Scientist: What surface does this nanobody cover on its target, a DUF2190 domain-containing protein from Silvanigrellales?

Colleague: A patch of short strands and loops, where exposed leucines lie among acidic and small polar side chains. The structures and outcomes we discuss come from a structural model, so they are plausible predictions that remain unverified.

Scientist: The target sequence is: MRISNYISPSDIILAKPPYDVTAGQLFNIEKLVLVAMTDGQSKWPISAYTQGCFEFAVTGEVKAGSPVYYLDGSLTTDSSDEKAIPCGVAYSQVNGLIWEVMLMNMPKHA

The starting nanobody is: QVQLQESGGGLVQAGGSLRLSCAASGSISSIYPMTWYRQAPGKQREWVATMYSSGKTRYASSVEGRFTLSRDNAKNTVYLQMNSLKPEDTAVYYCNLGQYSPGYWGQGTQVTVSS

The two are predicted to dock like this:
């Protein structure tokens, strides 16, 4: 790749979590929903995934293909809260509570 | 370390009521979202209701209108008021923080609804 404004693939960015996190934990920076790659301290930069497939608990009525939303540190299929951030799709059930989720960040109007 | 304790289960006739409690203790920055799950005999554990840090609540369609969450933040406790109970509500009820993936599933609290 030889374009001068290229930085990196978009799947990992450097982010400062707003609180202490552990590797694998969901957190958000405004409307951006991320998965910590490492343990991290509040306000110190860590690498975080912006996309990928992960196992998470999902609340609400869930089917394969259900859109998922980040709210309050966890995932739900309920889109009705104005603070809910669309962030992916539940695509395969691991057990009654845990789903494989494809994380996808999408713009959301304020 | 967060510890959660479920209580308040029992035997009740159909149409009756129970109130379950989920009390949190230990070092914790937030008990939210706090989620109730249940597992009936021979079935997989299923989501029942969630309370978010804002105080907003969400319910599974099978319990909406009959079950109500409330909280006492001073005691780090969330309550599940279960009204108009049906035999199909018979299950062991568990509470947990919604984003925890580790396998802490205590014994829960048994709710039995007789016809």

Numbering runs sequentially along each chain, without an antibody scheme. Swaps are always in the binder, and the residues they touch belong to the target. Each trial is compared with the incumbent, the best design so far.

Take Thr35→Tyr, Tyr52→Lys and Arg58→Leu. Thr35 grazes target Thr59. In CDR2, Tyr52 rests against Leu71 and Asp72, while Arg58 forms a salt bridge with Asp78 and a hydrogen bond with Ser80. What happens?

Colleague: Predicted binding is much weaker, with no reliable pose. Leucine cannot replace arginine's polar bonds, and lysine lacks tyrosine's flat ring, so either could contribute.

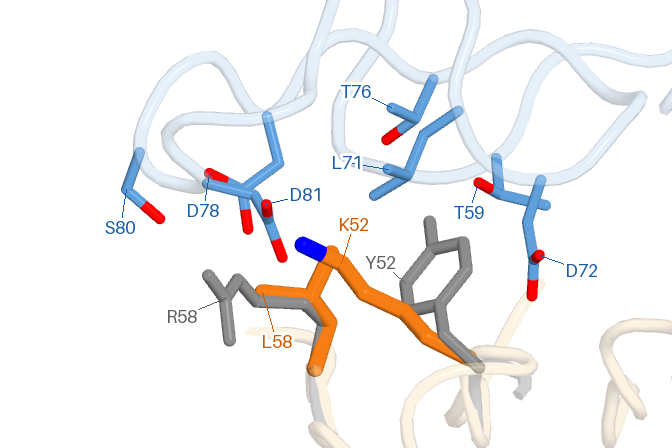
Tyr52→Lys and Arg58→Leu overlaid on the incumbent's pose near target Leu71, Asp72 and Asp78, with old side chains gray, new ones orange and target residues blue. The close-ups each come from a single predicted structure, whose polar contacts are dashed; the text counts only contacts that most of the models share.

Scientist: What about Ile31→Lys with Tyr52→Arg? Ile31, in CDR1, has no lasting contact, and Tyr52 covers Leu71 and Asp72.

Colleague: The predicted effect is strongly negative. The binder's placement becomes uncertain, suggesting that positive charge near Asp72 may not compensate for losing the ring.

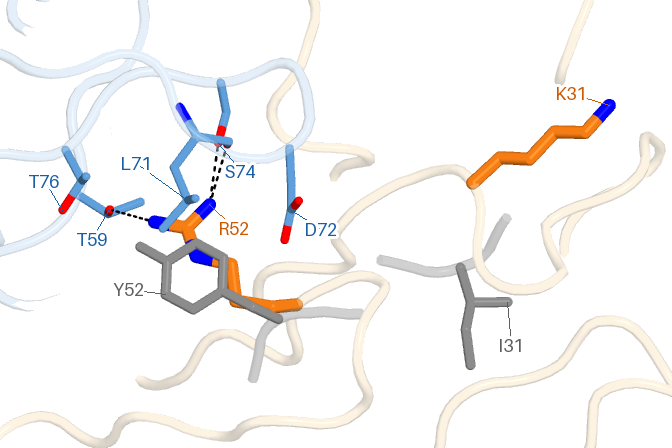
Tyr52→Arg and Ile31→Lys, with target Leu71 and Asp72.

Scientist: And Tyr32→Glu with Arg58→Glu? Tyr32 brushes Asp72, and Arg58 pairs with Asp78.

Colleague: This is expected to reduce affinity sharply. No dependable pose emerges. Both swaps put negative charge near a target aspartate, so repulsion is a reasonable inference.

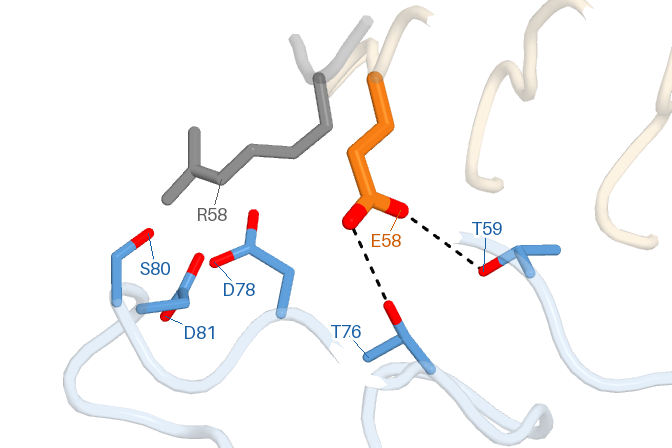
Arg58→Glu, with target Asp78, Ser80 and Asp81.

Scientist: Consider Tyr52→Asn, Ser53→Arg and Gly98→Ala. Tyr52 lies on Leu71 and Asp72, Ser53 hydrogen-bonds to Asp72 through backbone and side chain, and Gly98 in CDR3 skims Ser74.

Colleague: Together they are predicted to be very harmful, and the docking is unresolved. Asparagine offers less packing surface, while arginine may be too long for serine's close bonding geometry.

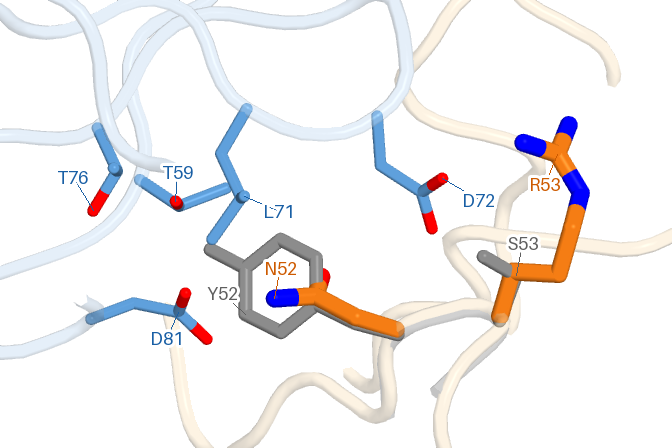
Tyr52→Asn and Ser53→Arg overlaid on the incumbent's pose, with target Leu71 and Asp72.

Scientist: How about Thr35→Gln and Gly98→Val? The old residues lightly touch Thr59 and Ser74, respectively.

Colleague: That variant is expected to be a much weaker binder. There is no trustworthy pose, and such faint contacts don't explain the loss. Larger side chains might crowd the interface or distort CDR3.

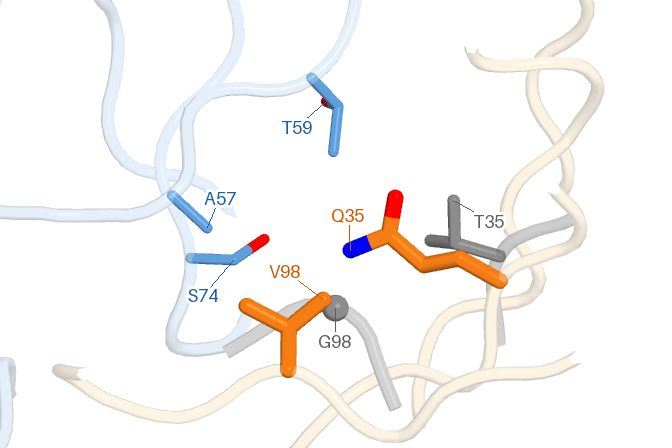
Gly98→Val and Thr35→Gln, with target Ala57, Thr59 and Ser74.

Scientist: What of Lys56→Ile and Arg58→Gly? These CDR2 residues form salt bridges with Asp81 and Asp78, respectively.

Colleague: The predicted effect is negative, though less severe than in the preceding trials. The pose is uncertain, probably because neither replacement complements the target's acidic loop.

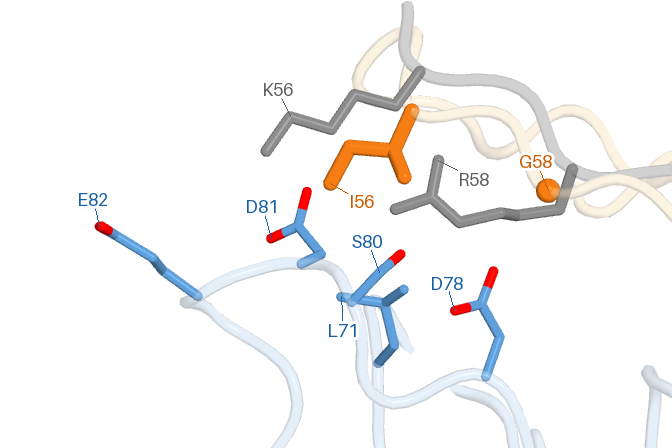
Lys56→Ile and Arg58→Gly, with target Asp78, Ser80 and Asp81.

Scientist: Then Tyr32→Leu, Tyr52→Thr and Gly98→Ser? Tyr32 grazes Asp72, Tyr52 leans on Leu71 and Asp72, and Gly98 brushes Ser74.

Colleague: Predicted binding is far weaker, without a settled arrangement. Threonine may be too short to cover Leu71, though the other swaps could share the blame.

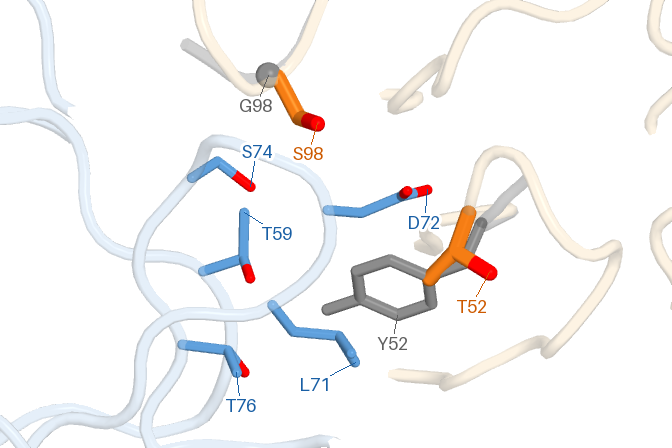
Tyr52→Thr and Gly98→Ser overlaid on the incumbent's pose, with target Leu71, Asp72 and Ser74.

Scientist: How do Thr50→Ile and Tyr100→Pro fare? Thr50 in CDR2 skims Thr59, and Tyr100 in CDR3 has no stable partner.

Colleague: They are expected to enhance affinity greatly, and this becomes the incumbent. Ile50 only brushes Thr59 and Ser74, but Pro100 nestles against Ala57. Binder Gln99 now contacts target Phe56 and hydrogen-bonds to Ala57's backbone, while binder Gln44 reaches target Asn95. Proline restricts the backbone and may hold CDR3 against this strand, although the paired swaps prevent assigning credit.

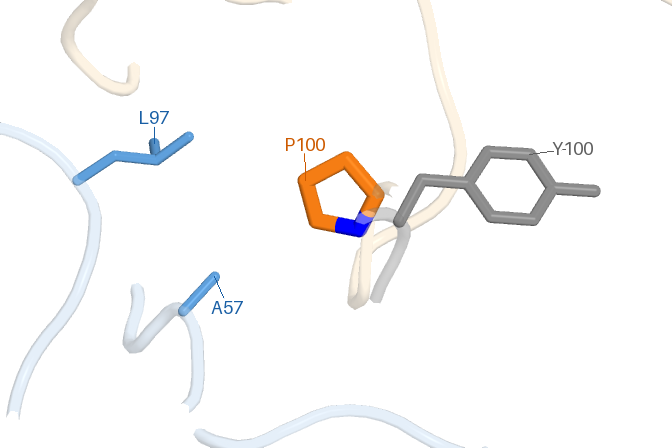
Tyr100→Pro, with target Ala57 and Leu97.

Scientist: From there, what about Ile50→Met, Ser53→Tyr and Arg58→Lys? Ile50 grazes Thr59 and Ser74, Ser53 bonds to Asp72, and Arg58 engages Asp78 and Ser80.

Colleague: The combination is predicted to be very harmful and has no convincing pose. Lysine preserves the charge, so a bulky ring replacing Ser53 seems a likelier culprit.

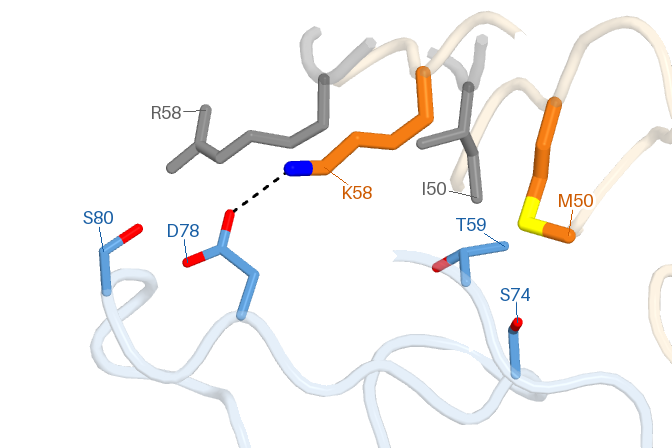
Arg58→Lys and Ile50→Met, with target Thr59, Ser74, Asp78 and Ser80.

Scientist: And Tyr52→Arg with Gly98→Leu? Tyr52 covers Leu71 and Asp72, and Gly98's backbone now hydrogen-bonds to Ser74.

Colleague: The predicted effect is strongly negative, leaving the placement unclear. Besides the lost ring, a side chain at position 98 may obstruct the backbone's close approach.

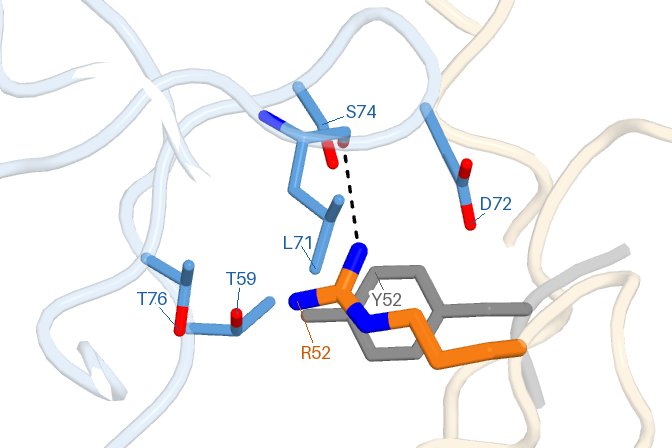
Tyr52→Arg, with target Leu71, Asp72 and Ser74.

Scientist: Take Arg58→Lys with Pro100→Tyr. Arg58 bonds to Asp78 and Ser80, and Pro100 sits against Ala57.

Colleague: Predicted binding is much weaker. Lys58 keeps the salt bridge and hydrogen bond, but Tyr100 merely grazes target Gln25, and binder Gln99 stops packing against Ala57. That points toward the loss of proline, without isolating it.

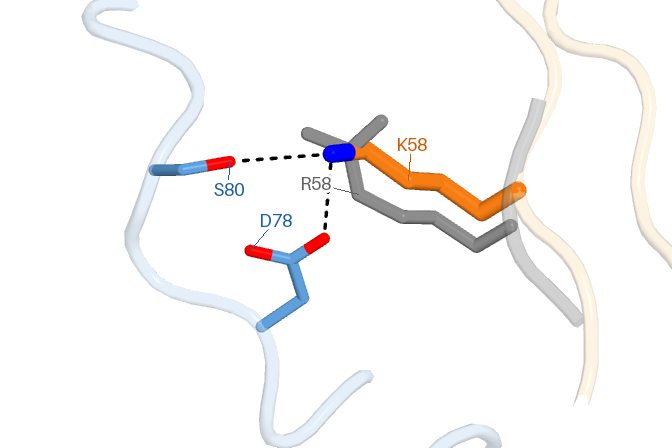
Arg58→Lys, with target Asp78 and Ser80.

Scientist: What about Ile50→Tyr and Gln99→Ile? Ile50 skims Thr59 and Ser74. Gln99 lies against Leu26, Phe56 and Ala57, and bonds to Ala57's backbone.

Colleague: This is expected to reduce affinity greatly, and no reliable pose forms. Isoleucine lacks glutamine's hydrogen-bonding amide, and tyrosine may overfill position 50.

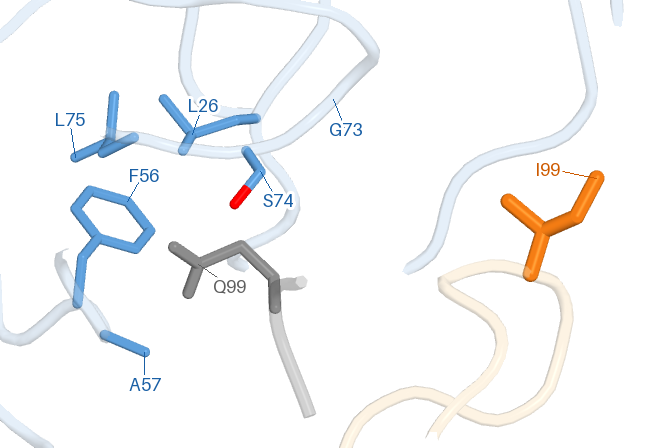
Gln99→Ile overlaid on the incumbent's pose, with target Leu26, Phe56 and Ala57.

Scientist: How about Tyr32→Trp, Ile50→Thr and Gly103→Ser? Tyr32 brushes Asp72, Ile50 grazes Thr59 and Ser74, and Gly103 in CDR3 has no lasting contact.

Colleague: The set is predicted to be helpful and becomes the incumbent. Trp32 still only brushes Asp72, Thr50 skims Thr59, and Ser103 has no steady partner. Elsewhere, binder Pro33 and Gln99 now press against target Ser74, with Gln99 also hydrogen-bonding to it. The effect seems indirect, perhaps through loop shape. Isoleucine at position 50 appears dispensable.

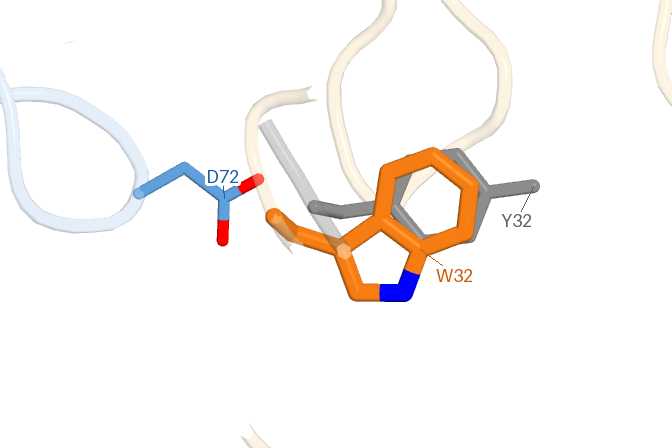
Tyr32→Trp, with target Asp72.

Scientist: On that design, what do Tyr52→Arg and Pro100→Phe do? Tyr52 rests on Leu71 and Asp72, and Pro100 on Ala57.

Colleague: The variant is expected to be a far weaker binder. Its docking is uncertain, possibly because it gives up both tyrosine's packing and proline's restraint.

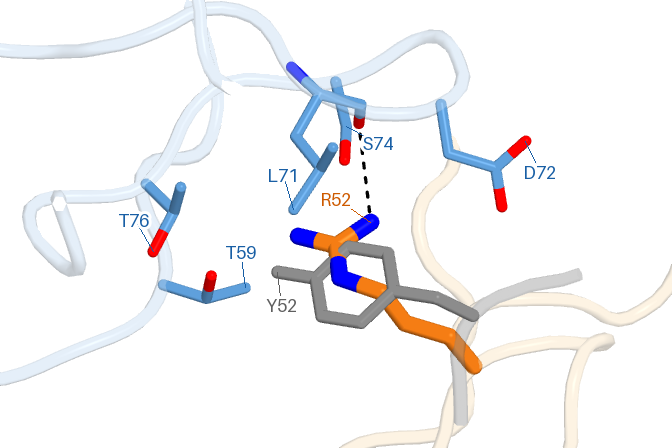
Tyr52→Arg, with target Leu71, Asp72 and Ser74.

Scientist: And Tyr52→Asn, Ser53→Val and Gly98→Met? Tyr52 covers Leu71 and Asp72, Ser53 bonds to Asp72, and Gly98's backbone bonds to Ser74.

Colleague: The predicted effect is severely negative, with no dependable pose. Valine has no hydroxyl for Asp72, asparagine covers less surface, and methionine may crowd CDR3. Their shares cannot be separated.

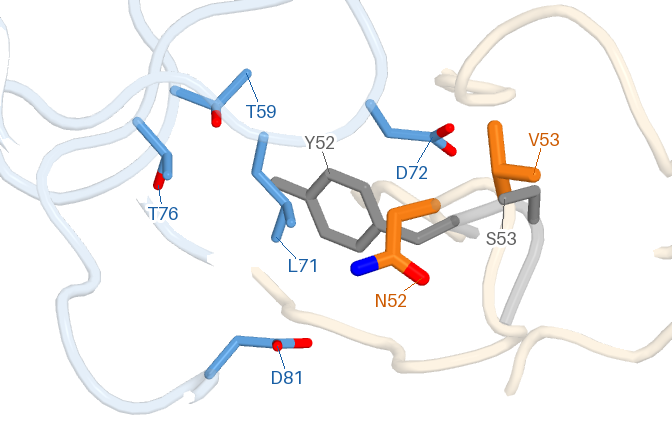
Tyr52→Asn and Ser53→Val overlaid on the incumbent's pose, with target Leu71 and Asp72.

Scientist: Consider Trp32→Tyr, Pro33→Gln and Tyr52→Arg. Trp32 grazes Asp72, Pro33 in CDR1 meets Asp72 and Ser74, and Tyr52 lies on Leu71 and Asp72.

Colleague: These are predicted to be very harmful. The pose is unresolved, plausibly because all three disturb the surface that cradles Asp72.

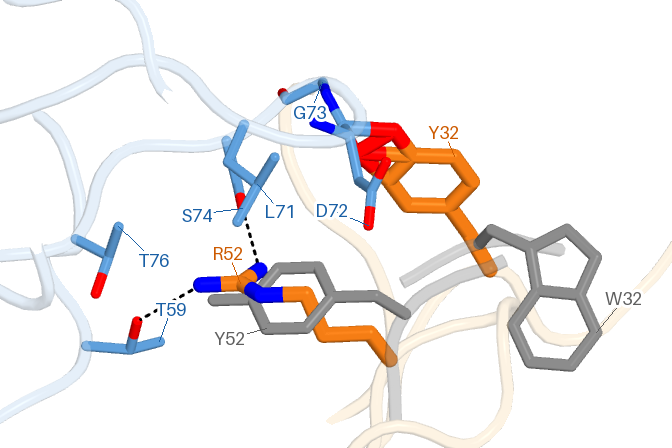
Tyr52→Arg and Trp32→Tyr, with target Leu71, Asp72 and Ser74.

Scientist: What of Tyr52→Gln and Lys56→Arg? Tyr52 leans on Leu71 and Asp72, and Lys56 pairs with Asp81.

Colleague: Predicted binding is much weaker. Arg56 retains the salt bridge, but Gln52 touches only Leu71. Target Ser74 also loses its packing with binder Pro33 and its hydrogen bonds with Gly98 and Gln99. The tyrosine may therefore help seat that whole stretch of the target.

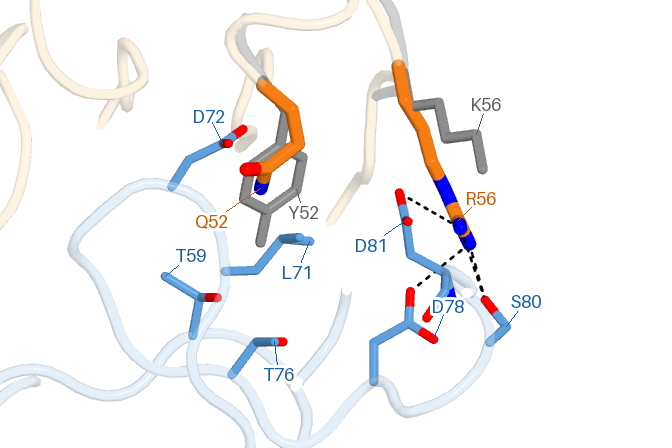
Tyr52→Gln and Lys56→Arg, with target Leu71, Asp72 and Asp81.

Scientist: And Tyr52→Arg, Ser53→Tyr and Lys56→Phe? Tyr52 covers Leu71 and Asp72, Ser53 bonds to Asp72, and Lys56 pairs with Asp81.

Colleague: They are expected to reduce affinity sharply. Arg52 lies against Leu71 and bonds to its backbone, but misses Asp72. Tyr53 has no stable contact, and Phe56 of the binder just skims Asp78 and Ser80. The same Ser74 contacts disappear. A backbone hydrogen bond gained between binder Ser61 and target Glu61 apparently cannot offset these losses.

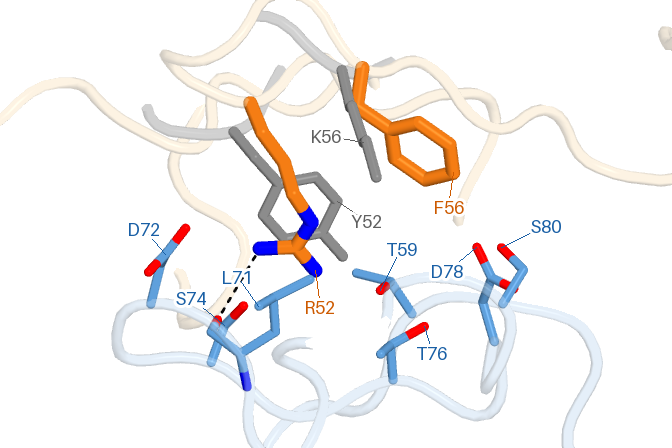
Tyr52→Arg and Lys56→Phe, with target Leu71, Asp72, Asp78 and Ser80.

Scientist: Which design is best overall?

Colleague: The one carrying Tyr32→Trp, Tyr100→Pro and Gly103→Ser, with position 50 back to threonine. Its interface is confidently modelled, and predicted binding is much stronger than at the start.

Its sequence is: QVQLQESGGGLVQAGGSLRLSCAASGSISSIWPMTWYRQAPGKQREWVATMYSSGKTRYASSVEGRFTLSRDNAKNTVYLQMNSLKPEDTAVYYCNLGQPSPSYWGQGTQVTVSS

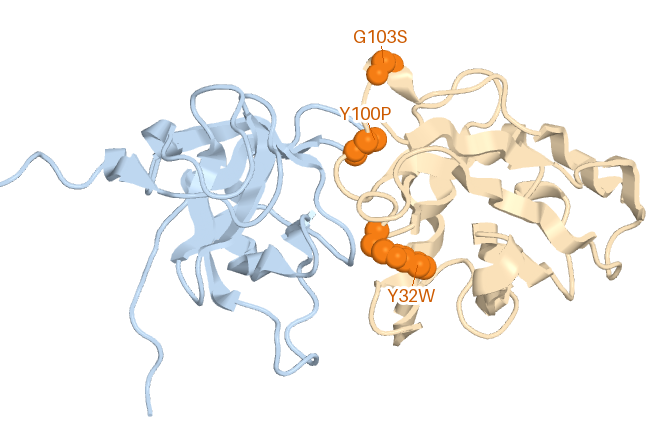
The final complex, with the target pale blue, the binder pale orange and side chains that differ from the start as orange spheres.

Scientist: So what does this target want from a binder?

Colleague: The predictions favor a close fit around target Leu71, Asp72 and Ser74, provided by the binder's aromatic Tyr52, small hydrogen-bonding Ser53 and compact Pro33. They favor positive side chains at binder positions 56 and 58, facing Asp81 and Asp78. In CDR3, they favor Gly98 for close backbone approach to Ser74, Gln99 for packing and bonding along Phe56 and Ala57, and Pro100 against Ala57.

The framework contributes too, though no trial varies these contacts. Binder Tyr37, Arg45 and Trp105 surround target Leu97, Trp47 covers Thr59 and Gly60, and Gln44 meets Asn95 and Gly96.

Since every trial combines swaps, individual preferences remain inferences. Still, the predictions argue against replacing Tyr52 with polar or charged residues, enlarging Ser53 or Gly98, putting aromatics at position 100, and removing or reversing the positive charges that face the acidic loop.